# Substitutions in an antibody Fv against a HAD family hydrolase

The target is a HAD family hydrolase from Actinomycetota.

Target sequence: MRERWFGATGRRVPEIAVEGELDVEGALVLDDVSDATGLHVAHQHGTPVVVRASSPDDVKAALARPEVSTVLVPPERRDLLDLDLRELTYGTDRAAG

Starting Fv, numbered sequentially along each chain: VH: EVQLVQSGAEVKKPGASVKVSCKASGYTFTIVEIHWVRQAPGQGLEWIGGILPGDGETFYRRKFQGRVTMTADTSTSTVYMELSSLRSEDTAVYYCARMEGNVGGLAYWGQGTLVTVSS VL: DVQVTQSPSSLSASVGDRVTITCRSSESVDDEDGYKDLSWYLHKPGKAPQLLIYEASYRQSGVPDRFSGSGSGTDFTLTISSLQPEDFATYYCQQVKDNIRTFGQGTKVEIK

Predicted complex (target, then binder):
């Protein structure tokens, strides 16, 4: 499973986790990524951002945001842990060298 | 606004200790690691170690293990780095720095503190 | 301990030149999932270091697009596509492994 930094906490977390199985204390927990300003502020502040999602498209949309540390999926959607994210980058808004 | 403001320059003799402070503002102090990096004259950047202020967990480069102590005071949002048994080679500018979210690089830096060790 | 070596140690170039700096690590930067915890910094005398590139290839906010990074495994490069007068500085790569951060020795870029 690919990992990301959990905000600026020095901790690394899997990109997808099952709700209740990952300790997300201190994180901003969201149901979508529609508030771009709030994501930017959390990023600058080093606050981990966690997004709940229950479909492949919603998981990928959340992880397309560079500010997002991890996505929480419901226990009934544990199958989403197996999503192939190798093509997903969060660099569409940022130039890659 | 995220800011890291360091204490002023210090002049020390060999064998002494120095304690440099880094006051953080504009974010939740306890959840963000603070790292310390130094640069001696004519030398490159050298990472010393870091601290997570909320639980006080520290991690140091082996070279500094036993001579460096990092602490945090959550009531003042201040991290301290104390370096003991100073030698002339410890003359350097000392920086505190931190990541921003999900960026493994150190995005925010203090202004630096010159520590001069001279006999 | 990880060792990180930059090449060259210094160079002189003219405004408009393409500059390439390399960074080699004694241990692979890539983890099992291809994550590359390698950063590049710019440092000028009297100023704090400035983050340019993180995760080997992503530009930090506010960094001009003439800066780019690439690489995998143990070999990484920073490229400045068209050197500008403000780009004279010393450049450092940094690897993170097991929460230990290791800088390269630096590459001084002097503008003719």
């Amino acid at each position: 499973m690919r990992e990301r930094w959990f905000g600026a906490t020095g901790r690394r977390v899997p990109e997808i986790a099952v709700e209740g199985e990952l300790d997300v204390e201190g994180a901003l927990v969201l149901d979508d990524v529609s508030d771009a300003t709030g994501l930017h502020v959390a990023h600058q502040h080093g606050t981990p951002v966690v997004v709940r999602a229950s479909s492949p498209d919603d998981v990928k949309a959340a992880l397309a945001r560079p500010e997002v540390s991890t996505v929480l999926v419901p226990p009934e959607r544990r199958d989403l842990l197996d999503l192939d994210l190798r093509e997903l980058t969060y660099g569409t808004d940022r130039a890659a060298g | 606004e995220v800011q890291l403001v360091q204490s002023g320059a210090e002049v020390k003799k060999p064998g002494a200790s120095v304690k440099v402070s880094c006051k953080a503002s504009g974010y939740t102090f306890t959840i963000v690691e603070i790292h310390w990096v130094r640069q001696a004259p004519g030398q490159g950047l050298e990472w010393i170690g870091g601290i997570l202020p909320g639980d006080g967990e520290t991690f140091y480069r082996r070279k500094f293990q036993g001579r460096v102590t990092m602490t945090a005071d959550t009531s003042t949002s201040t991290v301290y780095m104390e370096l003991s048994s100073l030698r002339s080679e410890d003359t350097a500018v000392y920086y505190c720095a931190r990541m921003e979210g999900n960026v493994g690089g150190l995005a925010y830096w203090g202004q630096g503190t010159l520590v001069t060790v001279s006999s | 301990d990880v060792q990180v070596t930059q090449s060259p140690s210094s160079l002189s170039a003219s405004v408009g030149d393409r500059v390439t700096i390399t960074c080699r690590s004694s241990e692979s930067v890539d983890d099992e999932d291809g994550y590359k915890d390698l950063s590049w910094y710019l440092h000028k005398p009297g100023k704090a270091p400035q983050l340019l590139i993180y995760e080997a290839s992503y530009r930090q906010s506010g960094v001009p697009d003439r800066f780019s990074g690439s690489g995998s495994g143990t070999d990484f490069t920073l490229t400045i596509s068209s050197l500008q007068p403000e780009d004279f500085a010393t450049y450092y790569c940094q690897q993170v492994k097991d929460n230990i951060r290791t800088f390269g020795q630096g590459t001084k870029v002097e503008i003719k």

All structures and outcomes described here are computed predictions, and none comes from an experiment.

## Step 1: VH V32P and VL R59L

VH V32P in CDR-H1 and VL R59L in CDR-L2 together give a predicted loss, so the starting design remains the reference, the best design so far. VH Val32 rests against target Ala8 and Gly46, whereas proline keeps only Ala8. The backbone of VH Gly101 also loses a hydrogen bond to target His43. VL residue 59 only grazes the target in either form, which makes the proline the likelier cause.

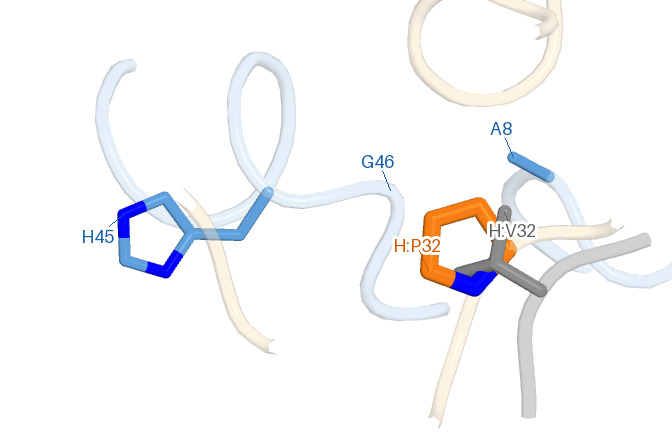
VH V32P beside target Ala8, His45 and Gly46, with the old side chain gray, the new one orange and target residues blue. The close-ups each come from a single predicted structure, whose polar contacts are dashed; the text counts only contacts that most of the models share.

## Step 2: VH G54K and VL D37E

With VH G54K in CDR-H2 and VL D37E in CDR-L1, the modelled interaction gets stronger, and both substitutions enter the reference. VL Asp37 hardly reaches target Trp5. Glutamate, one methylene longer, packs against that tryptophan, hydrogen-bonds to it and forms a salt bridge with target Arg12. VH Lys54 brushes target Glu25, where glycine had no lasting contact, and VH Gly101 loses a backbone hydrogen bond to target His43. The glutamate's reach is a plausible explanation, but this step cannot separate the two substitutions.

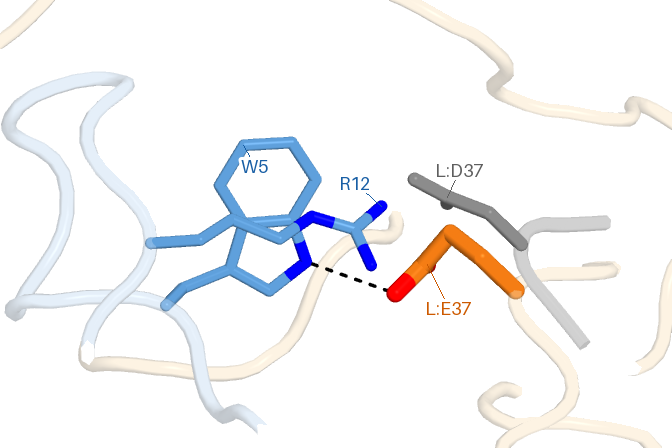
VL D37E with target Trp5 and Arg12.

## Step 3: VH M99V and VH G101W

Combining VH M99V and G101W in CDR-H3 is predicted to impair binding severely, and neither is kept. In the reference, VH Met99 lies against target Trp5 and Ala8, while VH Gly101 makes backbone-to-backbone hydrogen bonds with target Ala8 and His43. The variant cannot be placed reliably, so its contacts are unknown. Tryptophan may not fit where the backbones come so close, and the shorter valine may also cost packing.

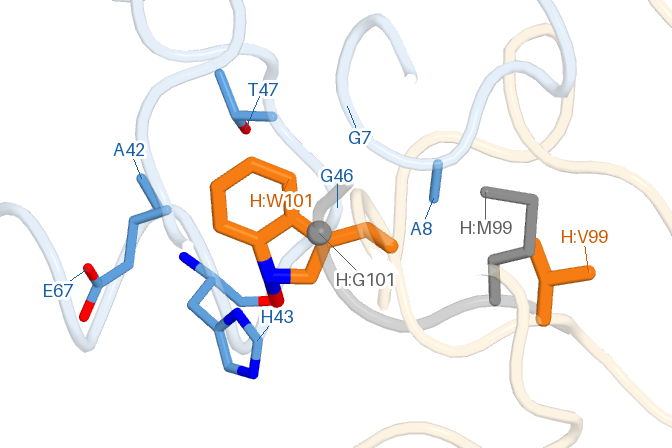
VH M99V and G101W among target Gly7, Ala8, His43, Gly46 and Glu67.

## Step 4: VH T28P and VH I31H

VH T28P and I31H, both in CDR-H1, are expected to enhance affinity and are carried forward. VH Thr28 has no stable partner, but proline packs against target His45. VH His31 skims target Ala8 and Thr9, a smaller patch than isoleucine brushed. Elsewhere, VL Tyr58 gains packing against target Arg94. Proline offers a compact nonpolar surface to the histidine ring and may also stiffen the loop, although its share of the gain is not isolated here.

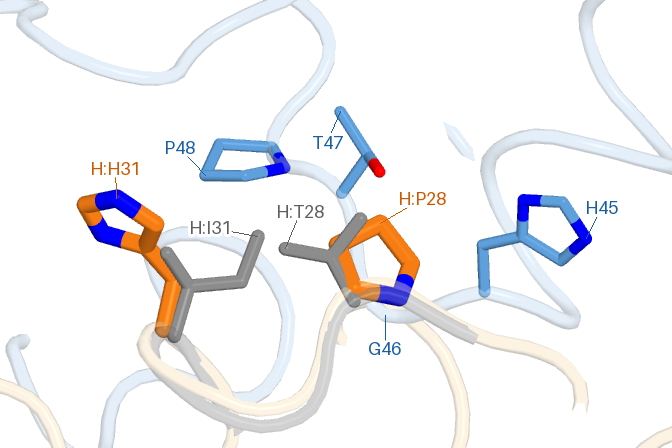
VH T28P and I31H near target His45, Gly46, Thr47 and Pro48.

## Step 5: VL Y35Q and VL E37D

The CDR-L1 pair VL Y35Q and E37D leaves predicted binding about the same, and the reference stands. VL Tyr35 hydrogen-bonds to target Trp5 and Arg12 and leans on the arginine; glutamine bonds to the backbone of target Glu3 instead. VL Asp37 retains the Arg12 salt bridge but gives up Trp5, and VL Tyr58 loses its packing with target Arg94. The contacts do not explain why these losses cost so little, which cautions against crediting step 2 to Glu37 alone.

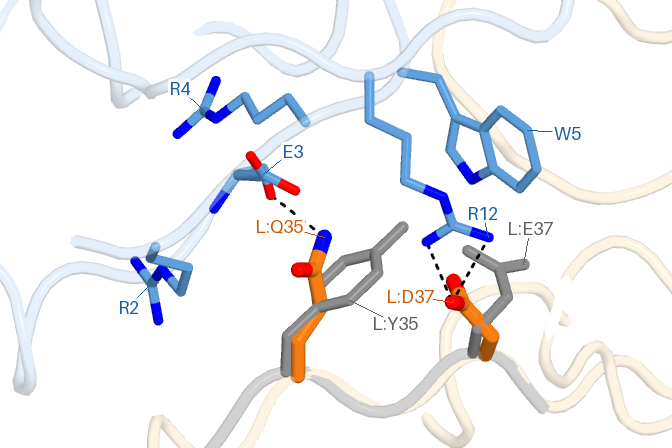
VL Y35Q and E37D with target Arg2, Glu3, Arg4, Trp5 and Arg12.

## Step 6: VL Y58N

VL Y58N in CDR-L2 has little effect on expected affinity and is not adopted. The tyrosine ring lies against target Tyr90 and Arg94, while the smaller asparagine only grazes target Asp93. VL Asp33 loses contact with target Met1, and VH Gly101 trades a backbone hydrogen bond with target Ala8 for one with His43. The aromatic packing at VL position 58 appears dispensable.

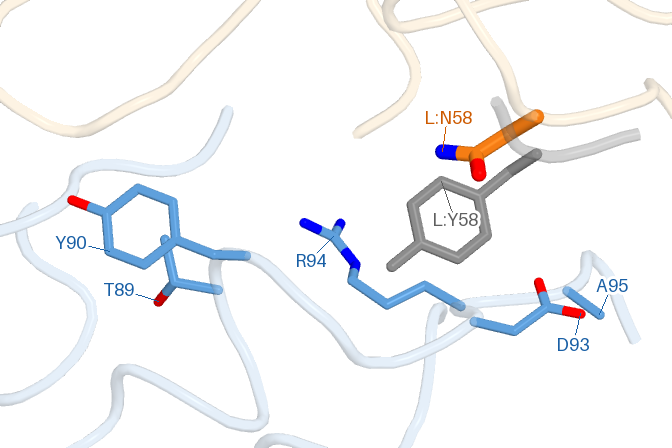
VL Y58N near target Tyr90, Asp93 and Arg94.

## Step 7: VH G101S

After VH G101S in CDR-H3, the modelled interaction is essentially unchanged, so glycine stays. Serine replaces glycine's backbone hydrogen bonds to target Ala8 and His43 with packing against target Gly7, His43 and Gly46. VH Asn102 gains a backbone bond to Gly7, while VH Gly26 loses its bond to target His45 and VL Asp33 leaves target Met1. A small side chain seems to fit here, with gains roughly offsetting losses.

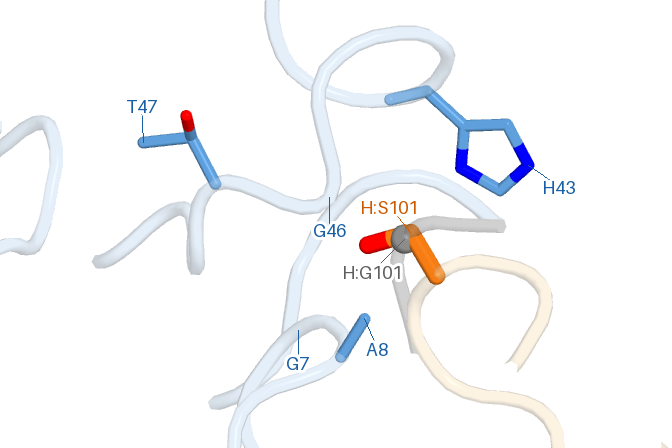
VH G101S among target Gly7, Ala8, His43 and Gly46.

## Step 8: VH P28T and VL Y58N

Pairing VH P28T in CDR-H1 with VL Y58N in CDR-L2 is expected to reduce affinity, and the reference is retained. Threonine gives up the proline's packing against target His45. Asparagine again exchanges target Tyr90 and Arg94 for a faint touch on Asp93. Because Y58N alone is neutral on this same reference, the loss points to the removal of VH Pro28.

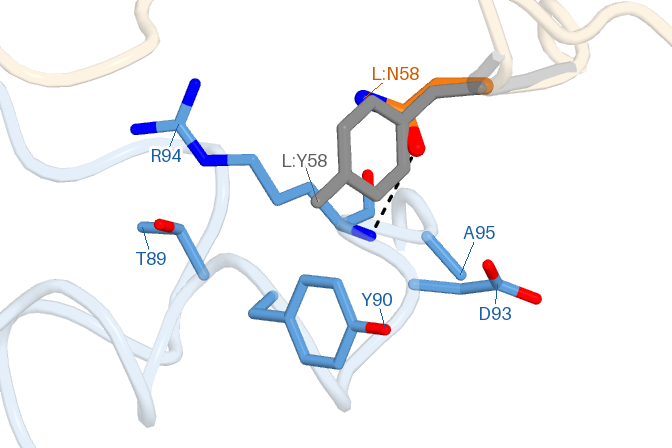
VL Y58N with target Thr89, Tyr90, Asp93 and Arg94.

## Step 9: VH V32W

VH V32W in CDR-H1 brings a large predicted loss and is discarded. Valine sits against target Ala8 and Gly46, and with tryptophan no dependable binding arrangement emerges. These small target residues let the binder approach closely, so there is probably too little room for an indole ring.

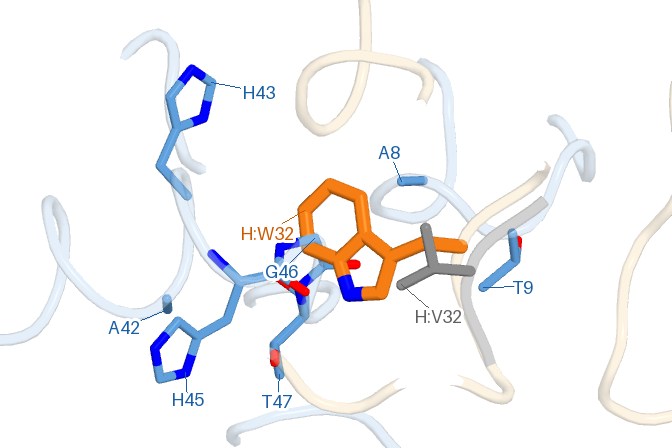
VH V32W laid onto the reference pose, near target Ala8, Thr9, His43, His45 and Gly46.

## Step 10: VH M99R

The substitution VH M99R in CDR-H3 makes the modelled interaction weaker, so methionine remains. Arginine packs against the same target residues, Trp5 and Ala8. Meanwhile, VL Tyr35 and Tyr58 pick up target Tyr90 and Gly91, respectively, and VL Asp33 loses target Met1. These shifts offer no clear explanation. One possibility is that a charged group is costly to strip of water in a site suited to a nonpolar chain.

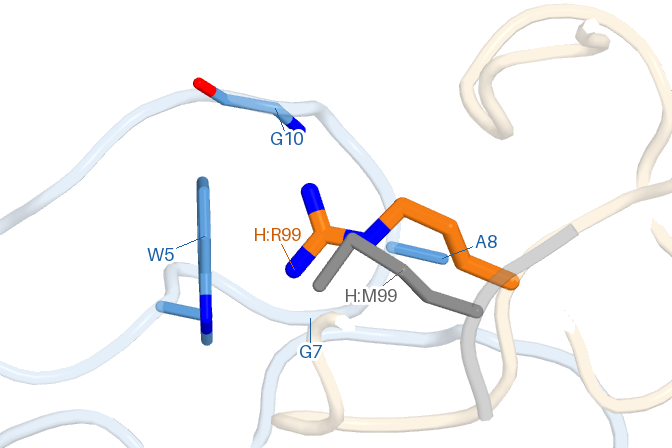
VH M99R beside target Trp5, Gly7, Ala8 and Gly10.

## Step 11: VH E33M

VH E33M in CDR-H1 is predicted to improve binding and joins the reference. The backbone hydrogen bond to target Ala8 persists, and methionine adds packing against target Gly10. VL Tyr35 gains hydrogen bonds to target Arg2 and Arg4 and packs against the latter, while VL Asp33 leaves target Met1 and Arg2. A flexible, uncharged chain may lie more comfortably over the glycine than a carboxylate does, though the VL rearrangement could contribute too.

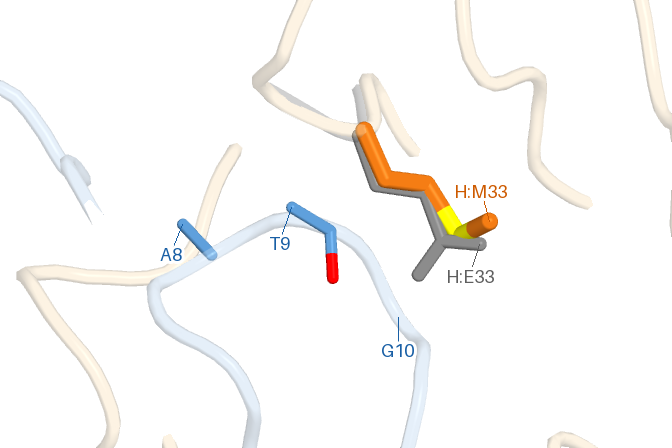
VH E33M with target Ala8, Thr9 and Gly10.

## Step 12: VH N102S and VL R59L

With VH N102S in CDR-H3 and VL R59L in CDR-L2, expected affinity holds steady, and neither is kept. VH Asn102 packs against target Trp5, Gly7 and Glu67 and hydrogen-bonds to the backbone of target Pro66 and Val68. Serine bonds to the backbone of Gly7 and Glu67 instead, and VH Gly101 loses its bond to target Ala8. VL Leu59 drops the arginine's faint contacts with target Thr92 and Arg94. A small polar residue at VH position 102 seems able to find alternative backbone partners.

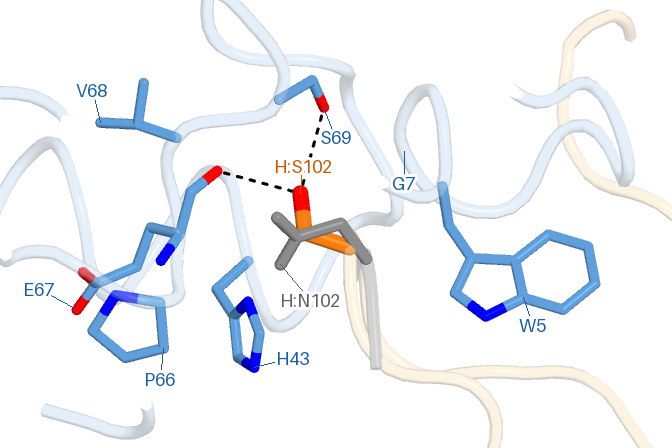
VH N102S among target Trp5, Gly7, Pro66, Glu67 and Val68.

## Step 13: VH H31S and VH L52S

VH H31S in CDR-H1 and VH L52S in CDR-H2 produce no clear predicted gain or loss, leaving the reference as it is. VH His31 now packs against target Glu25 and Gly26, and VH Leu52 against target Thr9. The serines make only glancing contacts, Ser31 with target Ala8 and Thr9 and Ser52 with Thr9. The packing of the larger side chains therefore appears to contribute little.

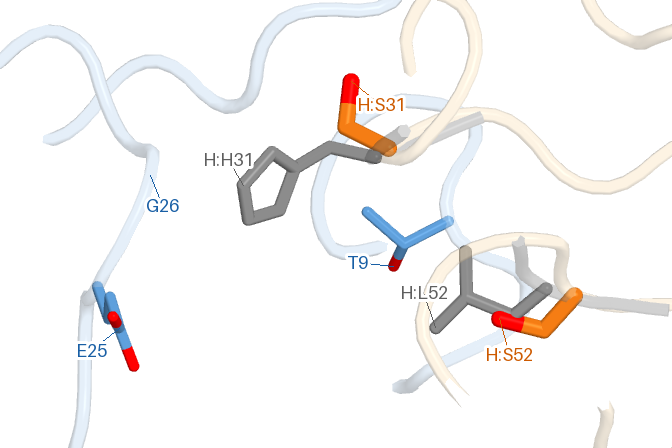
VH H31S and L52S near target Thr9, Glu25 and Gly26.

## Step 14: VH G26K

VH G26K in CDR-H1 is predicted to be neutral and is not carried forward. Glycine and lysine both hydrogen-bond to target His45 through their backbone. Such a bond needs no particular side chain provided the loop keeps its shape, and lysine finds no additional partner.

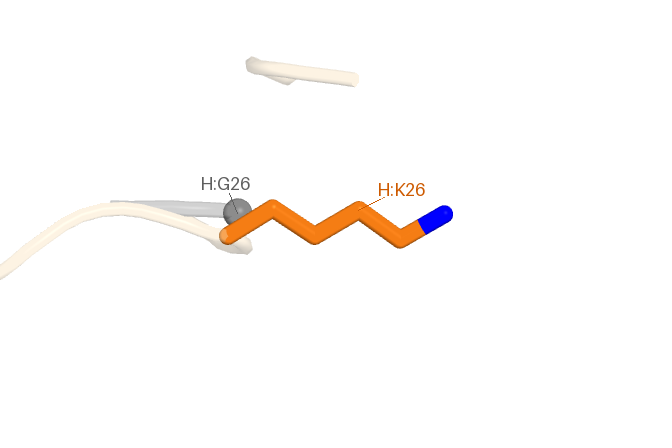
VH G26K, with no target residue close enough to be drawn.

## Step 15: VH M33R

Introducing VH M33R in CDR-H1 hardly alters the modelled interaction, and methionine stays. Arginine keeps the backbone bond to target Ala8 and swaps packing against target Gly10 for a hydrogen bond to the backbone of target Thr9. VH Val103 loses contact with target His43, and VL Asn99 loses its bond to Gly10. Since arginine does about as well as methionine, the gain in step 11 may owe more to removing a negative charge than to adding a nonpolar chain.

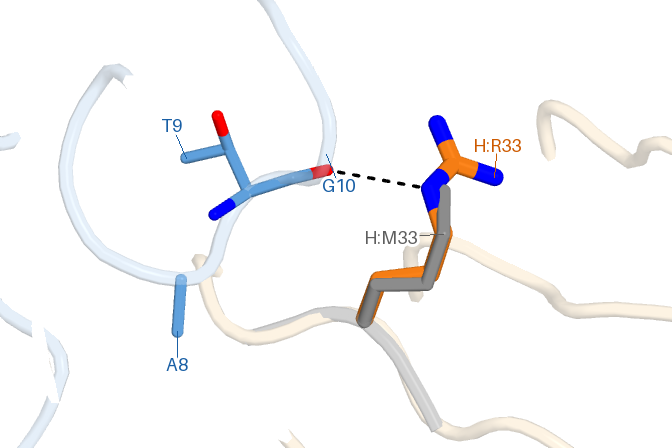
VH M33R beside target Ala8, Thr9 and Gly10.

## Step 16: VH H31I and VL Y58N

VH H31I in CDR-H1 with VL Y58N in CDR-L2 leaves expected affinity level, so the reference is unchanged. Isoleucine replaces the histidine's packing against target Glu25 and Gly26 with light touches on target Ala8, Thr9, Gly26, Thr47 and Pro48. VL Tyr58 covers target Tyr90, Gly91 and Thr92, whereas asparagine merely skims Tyr90 and Thr92. Both positions again look tolerant, supporting VH Pro28 as the useful part of step 4.

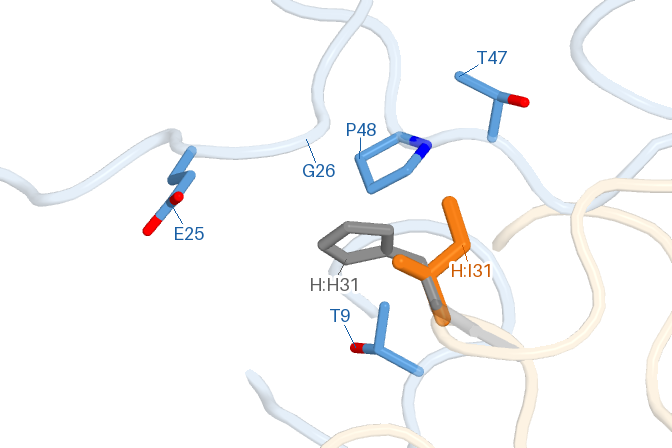
VH H31I near target Thr9, Glu25, Gly26, Thr47 and Pro48.

## Step 17: VH V32H and VH R98Y

With VH V32H in CDR-H1 and VH R98Y in CDR-H3, the modelled interaction gets much weaker, and both are discarded. Histidine keeps valine's packing against target Ala8 and Gly46 and adds hydrogen bonds to the backbone of target His45 and Gly46. Tyrosine gives up arginine's bond to the backbone of target Gln44, packs against Ala8 and His45, and bonds to the His45 backbone. VH Val103 loses its packing with target His43.

The added contacts do not account for so large a loss. Two rings may crowd the same patch, or the arginine's bond may matter, but neither substitution is tested alone.

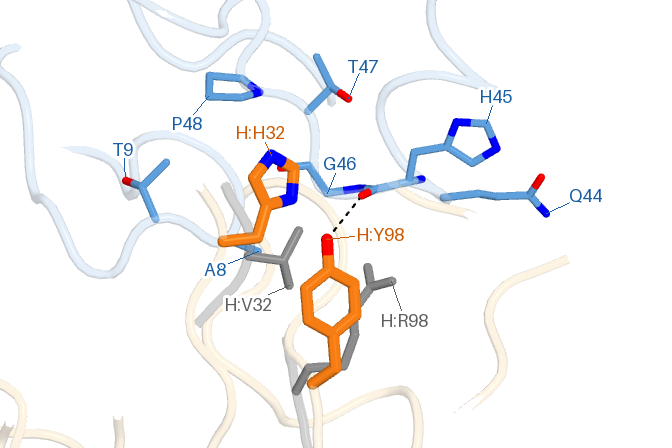
VH V32H and R98Y with target Ala8, Gln44, His45 and Gly46.

## The final design

The best design overall is the reference from step 11, carrying VH T28P, I31H, E33M and G54K and VL D37E. It shows a large predicted gain over the start. Its interface is confidently modelled and includes a salt bridge between VH Lys54 and target Glu25.

Final sequence: VH: EVQLVQSGAEVKKPGASVKVSCKASGYPFTHVMIHWVRQAPGQGLEWIGGILPKDGETFYRRKFQGRVTMTADTSTSTVYMELSSLRSEDTAVYYCARMEGNVGGLAYWGQGTLVTVSS VL: DVQVTQSPSSLSASVGDRVTITCRSSESVDDEDGYKELSWYLHKPGKAPQLLIYEASYRQSGVPDRFSGSGSGTDFTLTISSLQPEDFATYYCQQVKDNIRTFGQGTKVEIK

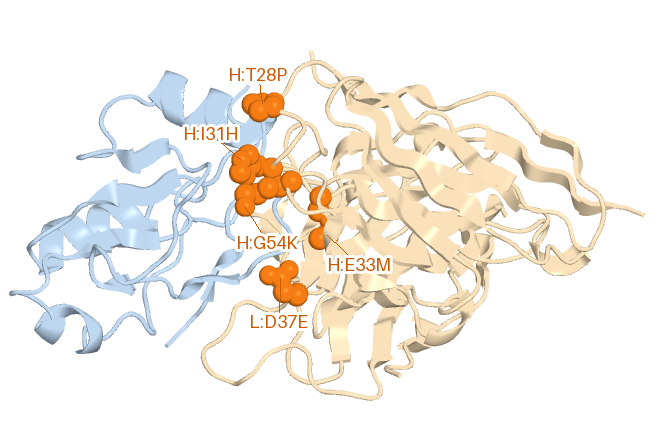
The whole final complex, with the target pale blue, the binder pale orange and side chains that differ from the start as orange spheres.

## What this target wants from a binder

The predictions favor a close fit of CDR-H1 and CDR-H3 against two target stretches, Trp5 to Gly10 and His43 to Gly46. In VH, they favor proline at 28 against target His45, compact valine at 32, and nonpolar methionine at 99 against target Trp5 and Ala8. Position 33 suits a long, non-acidic chain such as methionine or arginine. Position 101 accepts glycine or serine, and 102 a small polar residue that can bond to target backbone.

Around this core, the favored design sets VL Glu37 against target Trp5 and Arg12 and VH Lys54 against target Glu25, although their benefit is seen only as a pair. VH positions 26, 31 and 52 and VL position 58 tolerate the replacements tried.

The predictions argue against tryptophan at VH 32, arginine at VH 99 and giving up VH Pro28. On the less direct evidence of paired substitutions, they also disfavor proline or histidine at VH 32, tyrosine at VH 98, valine at VH 99 and tryptophan at VH 101. In the core, they favor side chains that fit the available space over bulkier ones, even when the bulk adds contacts.